Engineer: The target is a bacterial TIGR03668 family PPOX class F420-dependent oxidoreductase.

Target sequence: MTAWEQALIADHRVARLATVDATGQPHVVPIVFAFDGSRLYTPIDAKPKRVGAYQLQRVRNIQANPHVAIVIDDYSEDWRQLAWVQIRGTARLVEAGPEHATGVALLHAKYSQYEAMPLHDRPIIVITPSRITGWSGEKTTGSRSGSGRGSREEQP

Starting minibinder sequence: SISEYYRIILSLLEKIKDLVKDNPAFVEAVERYERLVREKAESLDTEDLLYALAEVYLEARRSLSSKSELARVKELFIEIIKLLRRVSEARESQ

Modelled complex:
């Protein structure tokens, strides 16, 4: 993973999380998240009851099929400034332990909104990347760097 | 090494105390956390240290009025979180 990909992930506050249900139907939602270089952490936004948290479509999907994808992107009308990162990996619900505590601490540091809704007593989603692909409009002319080898993809 | 990670963590806590020295109540909160770090270093129990650090950061947001001071403290807290993660990883690999 290149320095610019790491910066893009770290500097962004919203990502798009894709999960699939048991029939293969995609489900895509915006998420807040924290990234520590090896794991991505995203909270479950259900009310305090754990049963309510486990009823979310993305949670049901992850329990049935842990494979997920995440996209983080920059849009600009100057298309030379366009960039995105795709993270593919596996997701788990985590309720306790050092991994949970790490995610809670990072999420609380990144999003002050959790001061009123502490995360320590509810599960979070932890995503282990297996493949990270980056693309940048500035870097399509032969100066690509990073783990991903990309053909140019269409932007909206 | 694990002991080096804890040494760096303690030095970062000293930097935080110096940054916020005009707020003795928050300095005291950091000192309580520092004692917890020293107590838990032998057990390698990072979960309690991470949860406790999140509480100390909440206290920072309540008691520090300067936005730039809080931002600098946050940077140091994130460094400590990452070091505690490395302690957990080192423990698991032994």
């Amino acid at each position: 993973m290149t320095a610019w990909e790491q910066a893009l992930i770290a500097d962004h506050r919203v990502a798009r999380l894709a999960t699939v249900d048991a029939t293969g139907q995609p489900h895509v939602v915006p998420i807040v998240f924290a990234f520590d270089g090896s794991r991505l952490y995203t909270p479950i936004d259900a009310k305090p009851k754990r049963v309510g948290a486990y009823q979310l479509q993305r949670v049901r999907n992850i329990q049935a099929n842990p494979h997920v994808a995440i996209v983080i992107d920059d849009y600009s009308e100057d298309w030379r400034q366009l960039a995105w990162v795709q993270i593919r990996g596996t997701a788990r619900l985590v309720e306790a332990g050092p991994e949970h505590a790490t995610g809670v601490a990072l999420l609380h540091a990144k999003y002050s909104q959790y001061e009123a809704m502490p995360l320590h007593d509810r599960p979070i989603i932890v995503i282990t990347p297996s493949r990270i692909t980056g693309w940048s409009g500035e870097k399509t002319t032969g100066s690509r760097s990073g783990s991903g080898r990309g053909s140019r993809e269409e932007q909206p | 090494s694990i002991s080096e990670y804890y040494r760096i963590i303690l030095s970062l806590l000293e930097k935080i105390k110096d940054l916020v020295k005009d707020n003795p109540a928050f300095v005291e909160a950091v000192e309580r956390y520092e004692r917890l770090v020293r107590e838990k270093a032998e057990s390698l129990d990072t979960e309690d240290l991470l949860y406790a650090l999140a509480e100390v950061y909440l206290e920072a947001r309540r008691s520090l009025s300067s936005k730039s001071e809080l931002a600098r403290v946050k940077e140091l807290f994130i460094e400590i979180i990452k070091l505690l993660r490395r302690v957990s990883e080192a423990r698991e690999s032994q």

Analyst: Every structure and outcome here is a computed prediction, not a measurement.

Engineer: What happens with Tyr51→Phe/Ala54→Ser, both on the binder's third helix?

Analyst: Predicted binding is greatly reduced. In the starting design, Tyr51 hydrogen-bonds to target His100 and rests against target His100, Ala101 and His120, while Ala54 sits on target Ala105. The mutant cannot be placed reliably on the target. Losing the tyrosine hydroxyl could be responsible, as could putting a polar serine against a nonpolar methyl group.

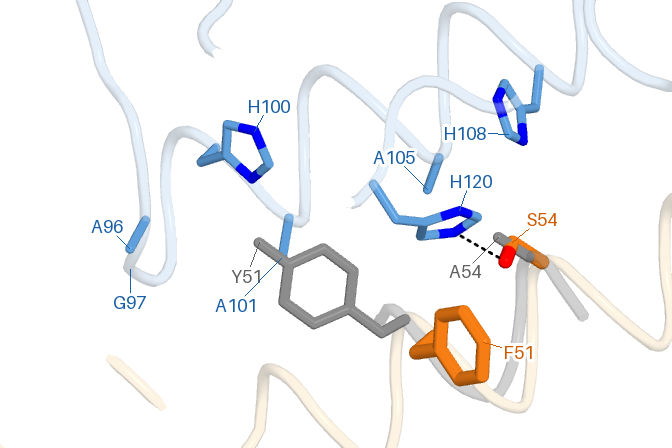
Tyr51→Phe/Ala54→Ser, with old side chains in gray, new ones in orange, and target residues including His100, Ala105 and His120 in blue. In every panel, a dashed line is a polar contact in that particular model; some don't hold up in repeat predictions, and the text doesn't count them.

Engineer: What about Glu47→Trp/Tyr51→Met, on the same helix?

Analyst: This pair is predicted to destabilize the complex severely. Glu47 normally lies against target Gly97 and Pro98, hydrogen-bonding to the glycine's backbone. No dependable bound arrangement emerges for the mutant. Tryptophan replaces a carboxylate with a bulky ring, and methionine lacks tyrosine's ring and hydroxyl, so either could undo the fit.

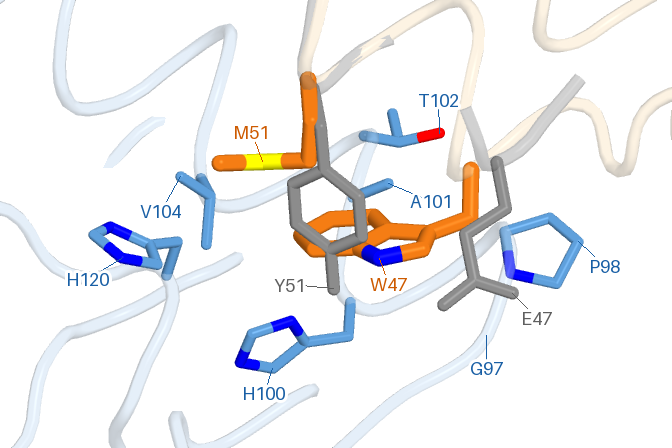
Glu47→Trp/Tyr51→Met laid onto the earlier design's pose, with target Gly97, Pro98, His100 and His120.

Engineer: And Leu58→Met, farther along helix 3?

Analyst: Predicted binding is improved. Leucine touches target Glu115, whereas methionine keeps that contact and also reaches target His108. Its longer, unbranched side chain probably bridges the two more easily. The running best now carries Met58.

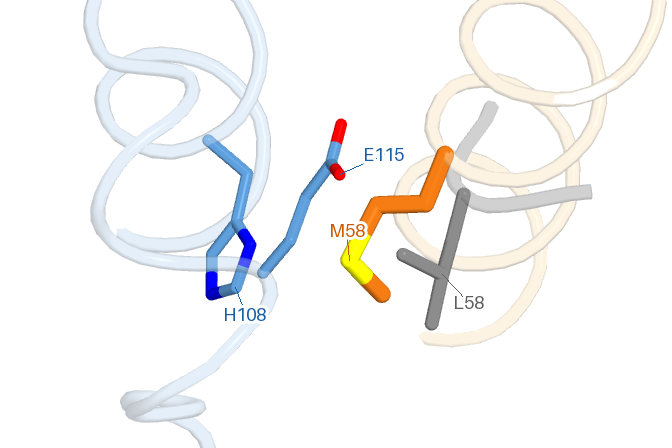
Leu58→Met with target His108 and Glu115.

Engineer: What does Arg61→Met do, one turn farther on?

Analyst: It is expected to reduce affinity sharply. Arg61 leans on target Ser112 and Glu115 and forms a salt bridge with the glutamate. Methionine retains only the Ser112 contact. It is long and flexible but uncharged, so the missing charge pair is the likely cost.

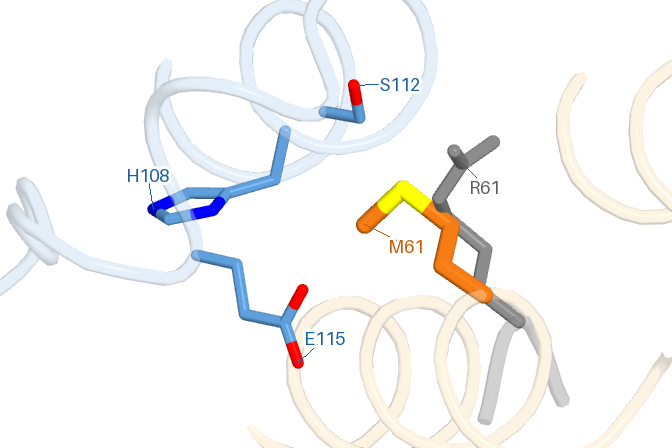
Arg61→Met with target His108, Ser112 and Glu115.

Engineer: On the binder's fourth helix, how does Glu79→Lys/Arg85→Ala fare?

Analyst: Predicted binding is essentially unchanged, and neither mutation is kept. Position 79 has no stable contact with either side chain. Arg85 forms a salt bridge with target Asp36 and hydrogen-bonds to its backbone and to target Ser38, while alanine merely grazes target Thr102. Those polar bonds may be worth little overall, perhaps because water competes for them, unless Lys79 offsets their loss.

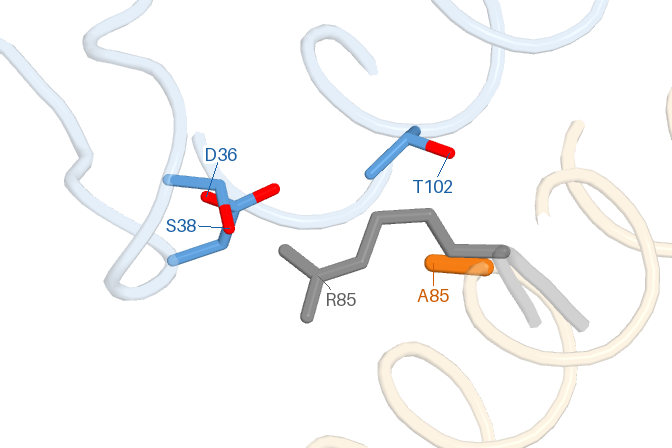
Arg85→Ala with target Asp36, Ser38 and Thr102.

Engineer: What about Lys82→Leu/Glu89→Asp, also on helix 4?

Analyst: Together they are predicted to stabilize the complex, and both join the running best. Position 82 only brushes target Asp36 before and after, and position 89 makes no lasting contact in either form. The contacts don't explain the gain or show which mutation supplies it.

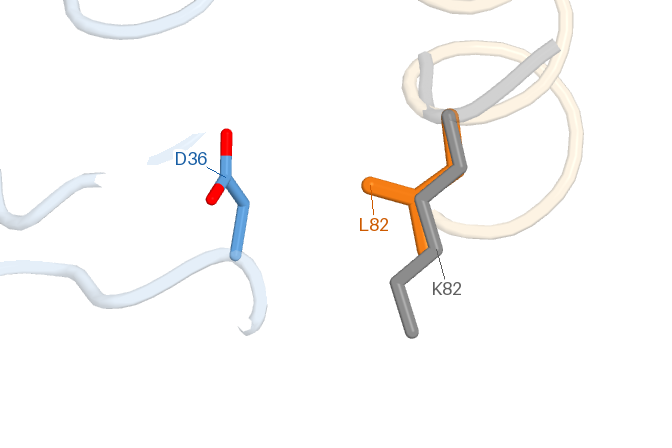
Lys82→Leu with target Asp36.

Engineer: Back on helix 3, what comes of Glu47→Arg/Tyr51→His?

Analyst: This mutant is predicted to impair binding badly. In the running best, Glu47 bonds to the backbone of target Gly97, and Tyr51 nestles among target His100, Ala101, Val104 and His120. The mutant has no trustworthy placement. Arginine reverses the charge at 47, and histidine, though aromatic and polar, has less reach than tyrosine. Either could matter.

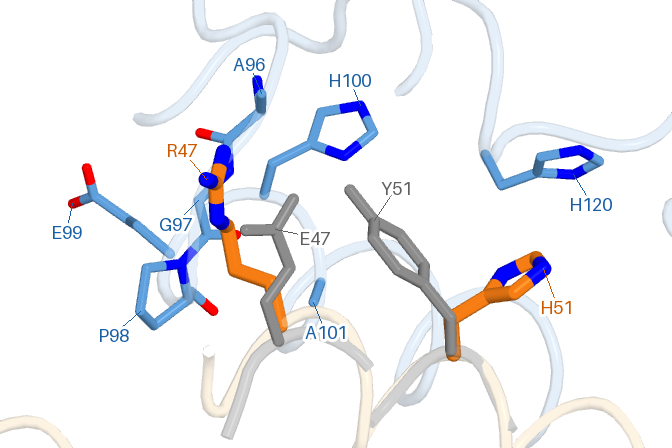
Glu47→Arg/Tyr51→His superimposed on the earlier design's pose, with target Gly97, His100 and His120.

Engineer: How about Leu50→Val/Lys74→Arg, on helices 3 and 4 respectively?

Analyst: Predicted binding is much reduced. Leu50 ordinarily presses against target Ala101 and Thr102, while Lys74 just skims target Ala109 and Lys110. The mutant's position on the target is too uncertain to read contacts from. Valine is shorter and less suited to helices than leucine, making it a suspect, but this pair alone cannot assign blame.

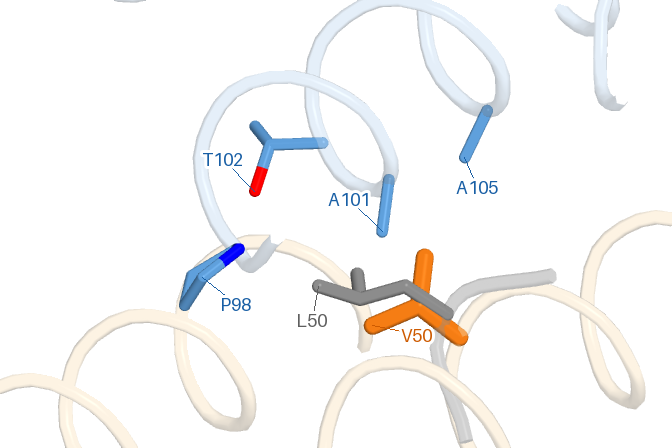
Leu50→Val with target Pro98, Ala101, Thr102 and Ala105.

Engineer: What does Leu70→Phe do in helix 4?

Analyst: It is expected to reduce affinity. Neither side chain consistently touches the target, but contacts shift elsewhere. Binder Tyr51 loses target Val104, Met58 loses target His108, and Arg61 loses a hydrogen bond to target Ser112. In exchange, binder Tyr57 bonds to the backbone of target Ala109 and Arg85 meets target Thr102. The larger ring may nudge the binder's helices into a poorer fit.

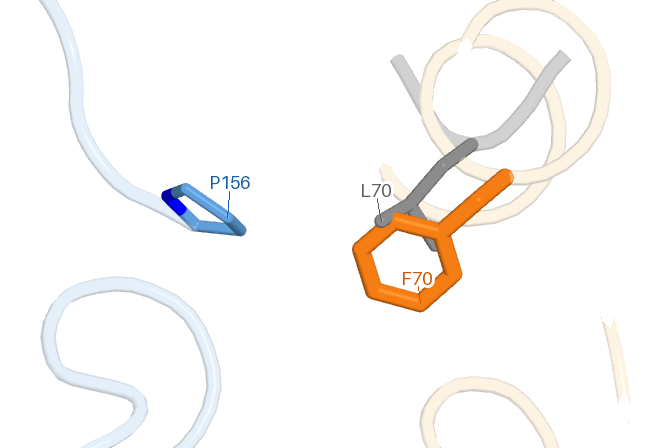
Leu70→Phe with target Pro156.

Engineer: And Lys74→Arg by itself?

Analyst: Predicted binding is about the same, so the running best keeps lysine. Arginine turns a glancing contact into packing against target Ala109 and a hydrogen bond to its backbone, without evident benefit. That tolerance points to Leu50→Val as the source of the earlier pair's loss.

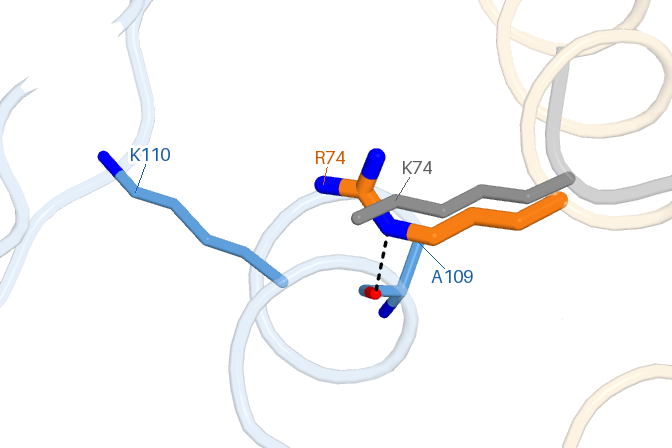
Lys74→Arg with target Ala109 and Lys110.

Engineer: What is the result of Arg61→Leu/Ser88→Met, the latter near the end of helix 4?

Analyst: The pair is predicted to destabilize the complex greatly. Leu61 still touches target Ser112 and Glu115, but cannot make arginine's hydrogen bond to the first or salt bridge to the second. Binder Arg62 picks up a salt bridge to that glutamate, apparently without compensating. Position 88 stays against target Pro98. Given Arg61→Met, losing the arginine is the likelier cause, though Met88 may contribute.

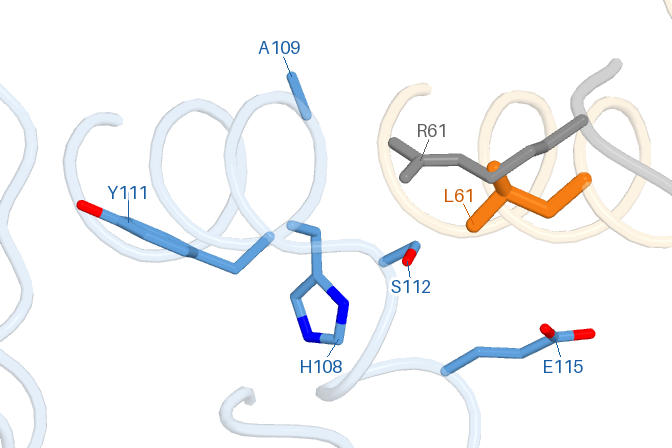
Arg61→Leu with target His108, Ser112 and Glu115.

Engineer: How does Leu50→Tyr turn out?

Analyst: It is predicted to impair binding severely. Leucine's fit against target Ala101 and Thr102 gives way to a complex with no well-defined arrangement. Tyrosine is probably too bulky so close to the target helix. Together with the valine result, this suggests a site that is selective about size and shape.

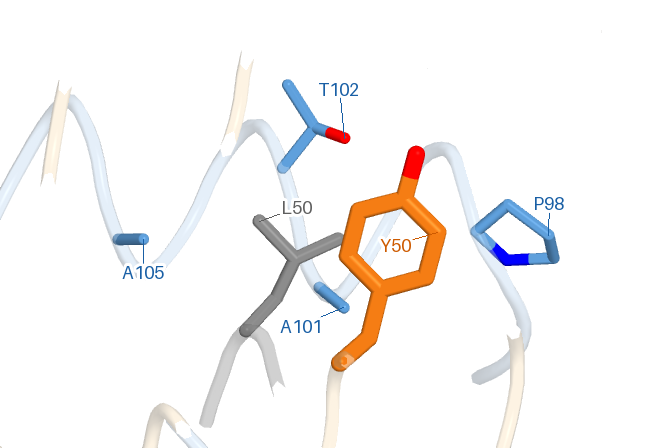
Leu50→Tyr with target Pro98, Ala101, Thr102 and Ala105.

Engineer: And its neighbor, with Tyr51→Asn?

Analyst: Predicted binding is heavily reduced. Asparagine only just reaches target Ala101, giving up tyrosine's hydrogen bond to target His100 and its packing there and on Val104 and His120. Binder Met58 also loses target His108. This single mutation suggests that polarity is not enough: the ring probably both fills the space and holds the hydroxyl within bonding distance.

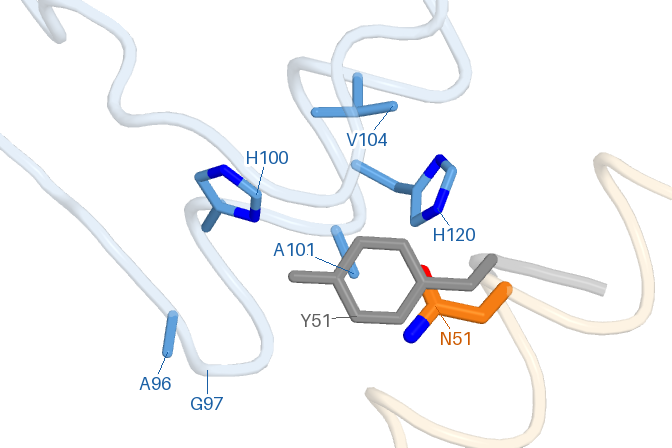
Tyr51→Asn with target His100, Ala101, Val104 and His120.

Engineer: What happens with Tyr51→Ser/Ala54→Leu?

Analyst: This combination is expected to reduce affinity by a wide margin. Ser51 holds none of tyrosine's contacts, and Leu54 meets target His108 where alanine lay on target Ala105. Binder Met58 loses its contact with that histidine, while Glu47 gains one with target Ala101. Added bulk at 54 evidently doesn't replace the ring, although its own effect is not isolated.

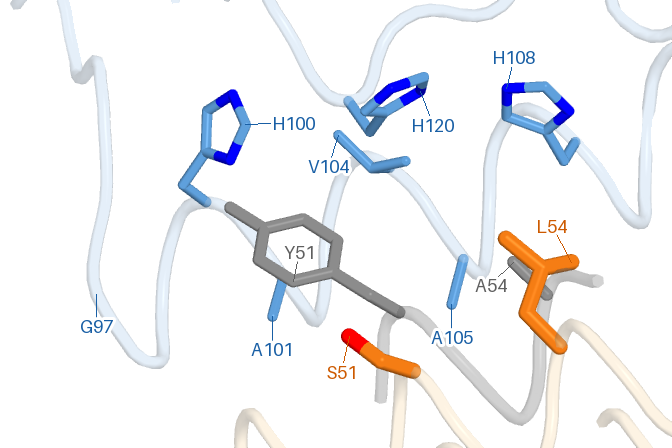
Tyr51→Ser/Ala54→Leu with target His100, Ala105, His108 and His120.

Engineer: What about Leu50→Glu/Arg61→Asn?

Analyst: Predicted binding is drastically reduced, and no convincing bound structure results. Glutamate puts a charge where leucine covers target Ala101 and Thr102, which is probably costly to bury. Asparagine lacks the length and charge with which arginine engages target Ser112 and Glu115. Their shares of the loss cannot be separated.

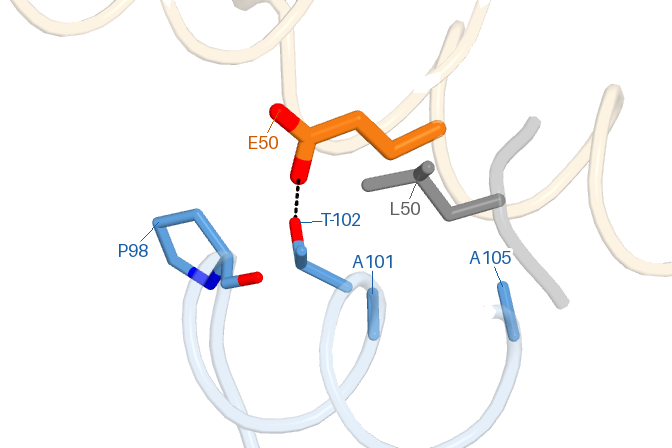
Leu50→Glu with target Pro98, Ala101, Thr102 and Ala105.

Engineer: How does Glu47→Asp/Arg62→Leu fare, with both on helix 3?

Analyst: It is predicted to destabilize the complex strongly, leaving the binder's placement unresolved. Aspartate keeps the charge but is one carbon shorter, so it may miss the bond to the backbone of target Gly97. Arg62 makes only slight contact with target Glu115, yet its charge could still help near that acid. Either mutation may be responsible.

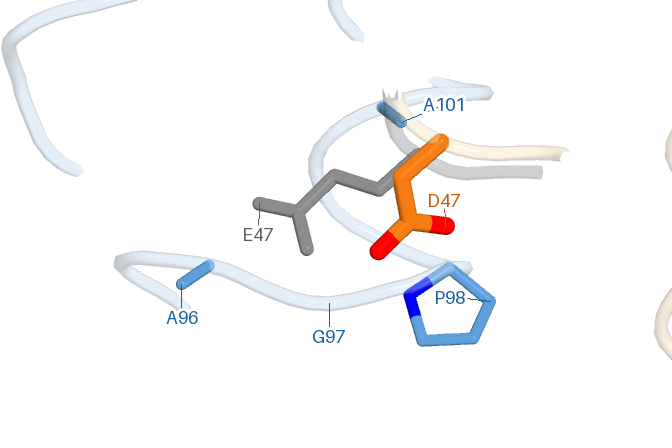
Glu47→Asp with target Ala96, Gly97, Pro98 and Ala101.

Engineer: What does Met58→Leu/Arg61→Lys do?

Analyst: This mutant is predicted to impair binding greatly. Back as leucine, position 58 keeps target Glu115 but loses target His108. Lys61 hydrogen-bonds to that histidine's backbone and touches the glutamate, without arginine's salt bridge or its bond to target Ser112. Binder Tyr51 also loses target Val104, while Ile78 gains target Ala109. Undoing Met58 probably explains part of the loss, and a positive charge at 61 does not by itself secure the salt bridge.

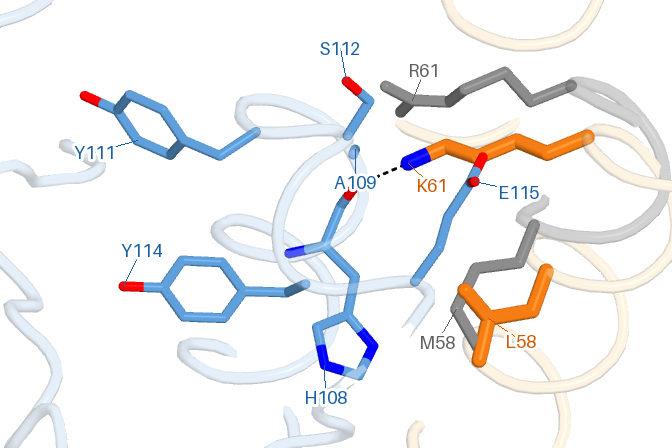
Met58→Leu/Arg61→Lys with target His108, Ser112 and Glu115.

Engineer: And Lys74→Arg/Arg85→Thr, on helix 4?

Analyst: The pair is expected to enhance affinity, and both mutations enter the running best. Thr85 trades arginine's salt bridge with target Asp36 for packing and a hydrogen bond on target Thr102, a pairing that suits its methyl and hydroxyl groups. Binder Asp89 gains a salt bridge with target Arg39, while Arg61 loses its hydrogen bond to target Ser112. Arg74 scarcely touches target Ala109 and makes no difference alone, so Thr85 probably drives the gain.

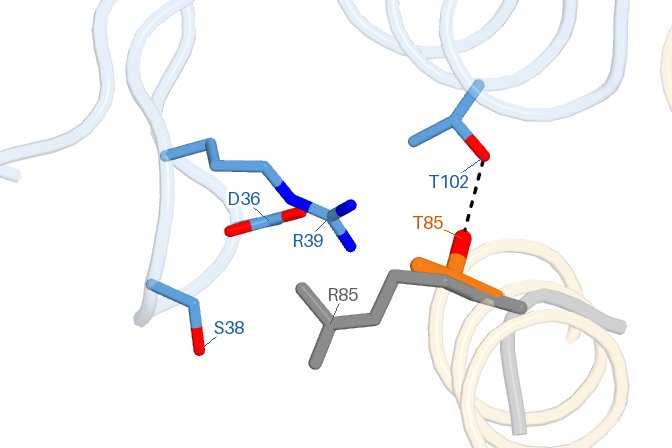
Arg85→Thr with target Asp36, Ser38, Arg39 and Thr102.

Engineer: Which design is best overall?

Analyst: The one carrying Leu58→Met/Lys74→Arg/Lys82→Leu/Arg85→Thr/Glu89→Asp. Its predicted binding is greatly improved over the start, and its interface is modelled with confidence.

Final sequence: SISEYYRIILSLLEKIKDLVKDNPAFVEAVERYERLVREKAESLDTEDLLYALAEVYMEARRSLSSKSELARVRELFIEIILLLTRVSDARESQ

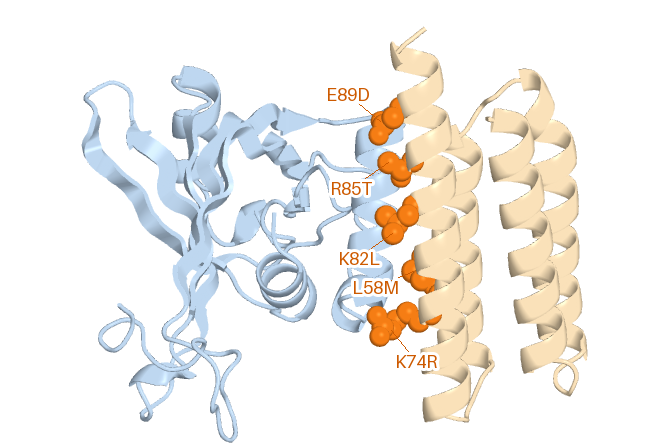
The whole final complex, with the target in pale blue, the binder in pale orange and side chains that differ from the start as orange spheres.

Engineer: So what does this target want from a binder?

Analyst: The predictions favor a closely fitted helix 3. That means a medium-sized nonpolar leucine at 50 against target Ala101 and Thr102, tyrosine's ring and hydroxyl at 51 for target His100 and its neighbors, a flexible methionine at 58 reaching target His108, and arginine at 61 paired with target Glu115. They also support keeping Glu47 by target Gly97 and the small Ala54 on target Ala105, though that evidence comes only from paired mutations.

Helix 4 offers more freedom. The predictions favor a small, hydrogen-bonding threonine at 85 facing target Thr102, and Leu82 and Asp89 as a pair, which end up by target Asp36 and Arg39 respectively. Position 74 accepts lysine or arginine.

They disfavor shrinking, enlarging or charging position 50, replacing Tyr51 or Arg61, and putting phenylalanine at 70, even though that position has no steady contact with the target.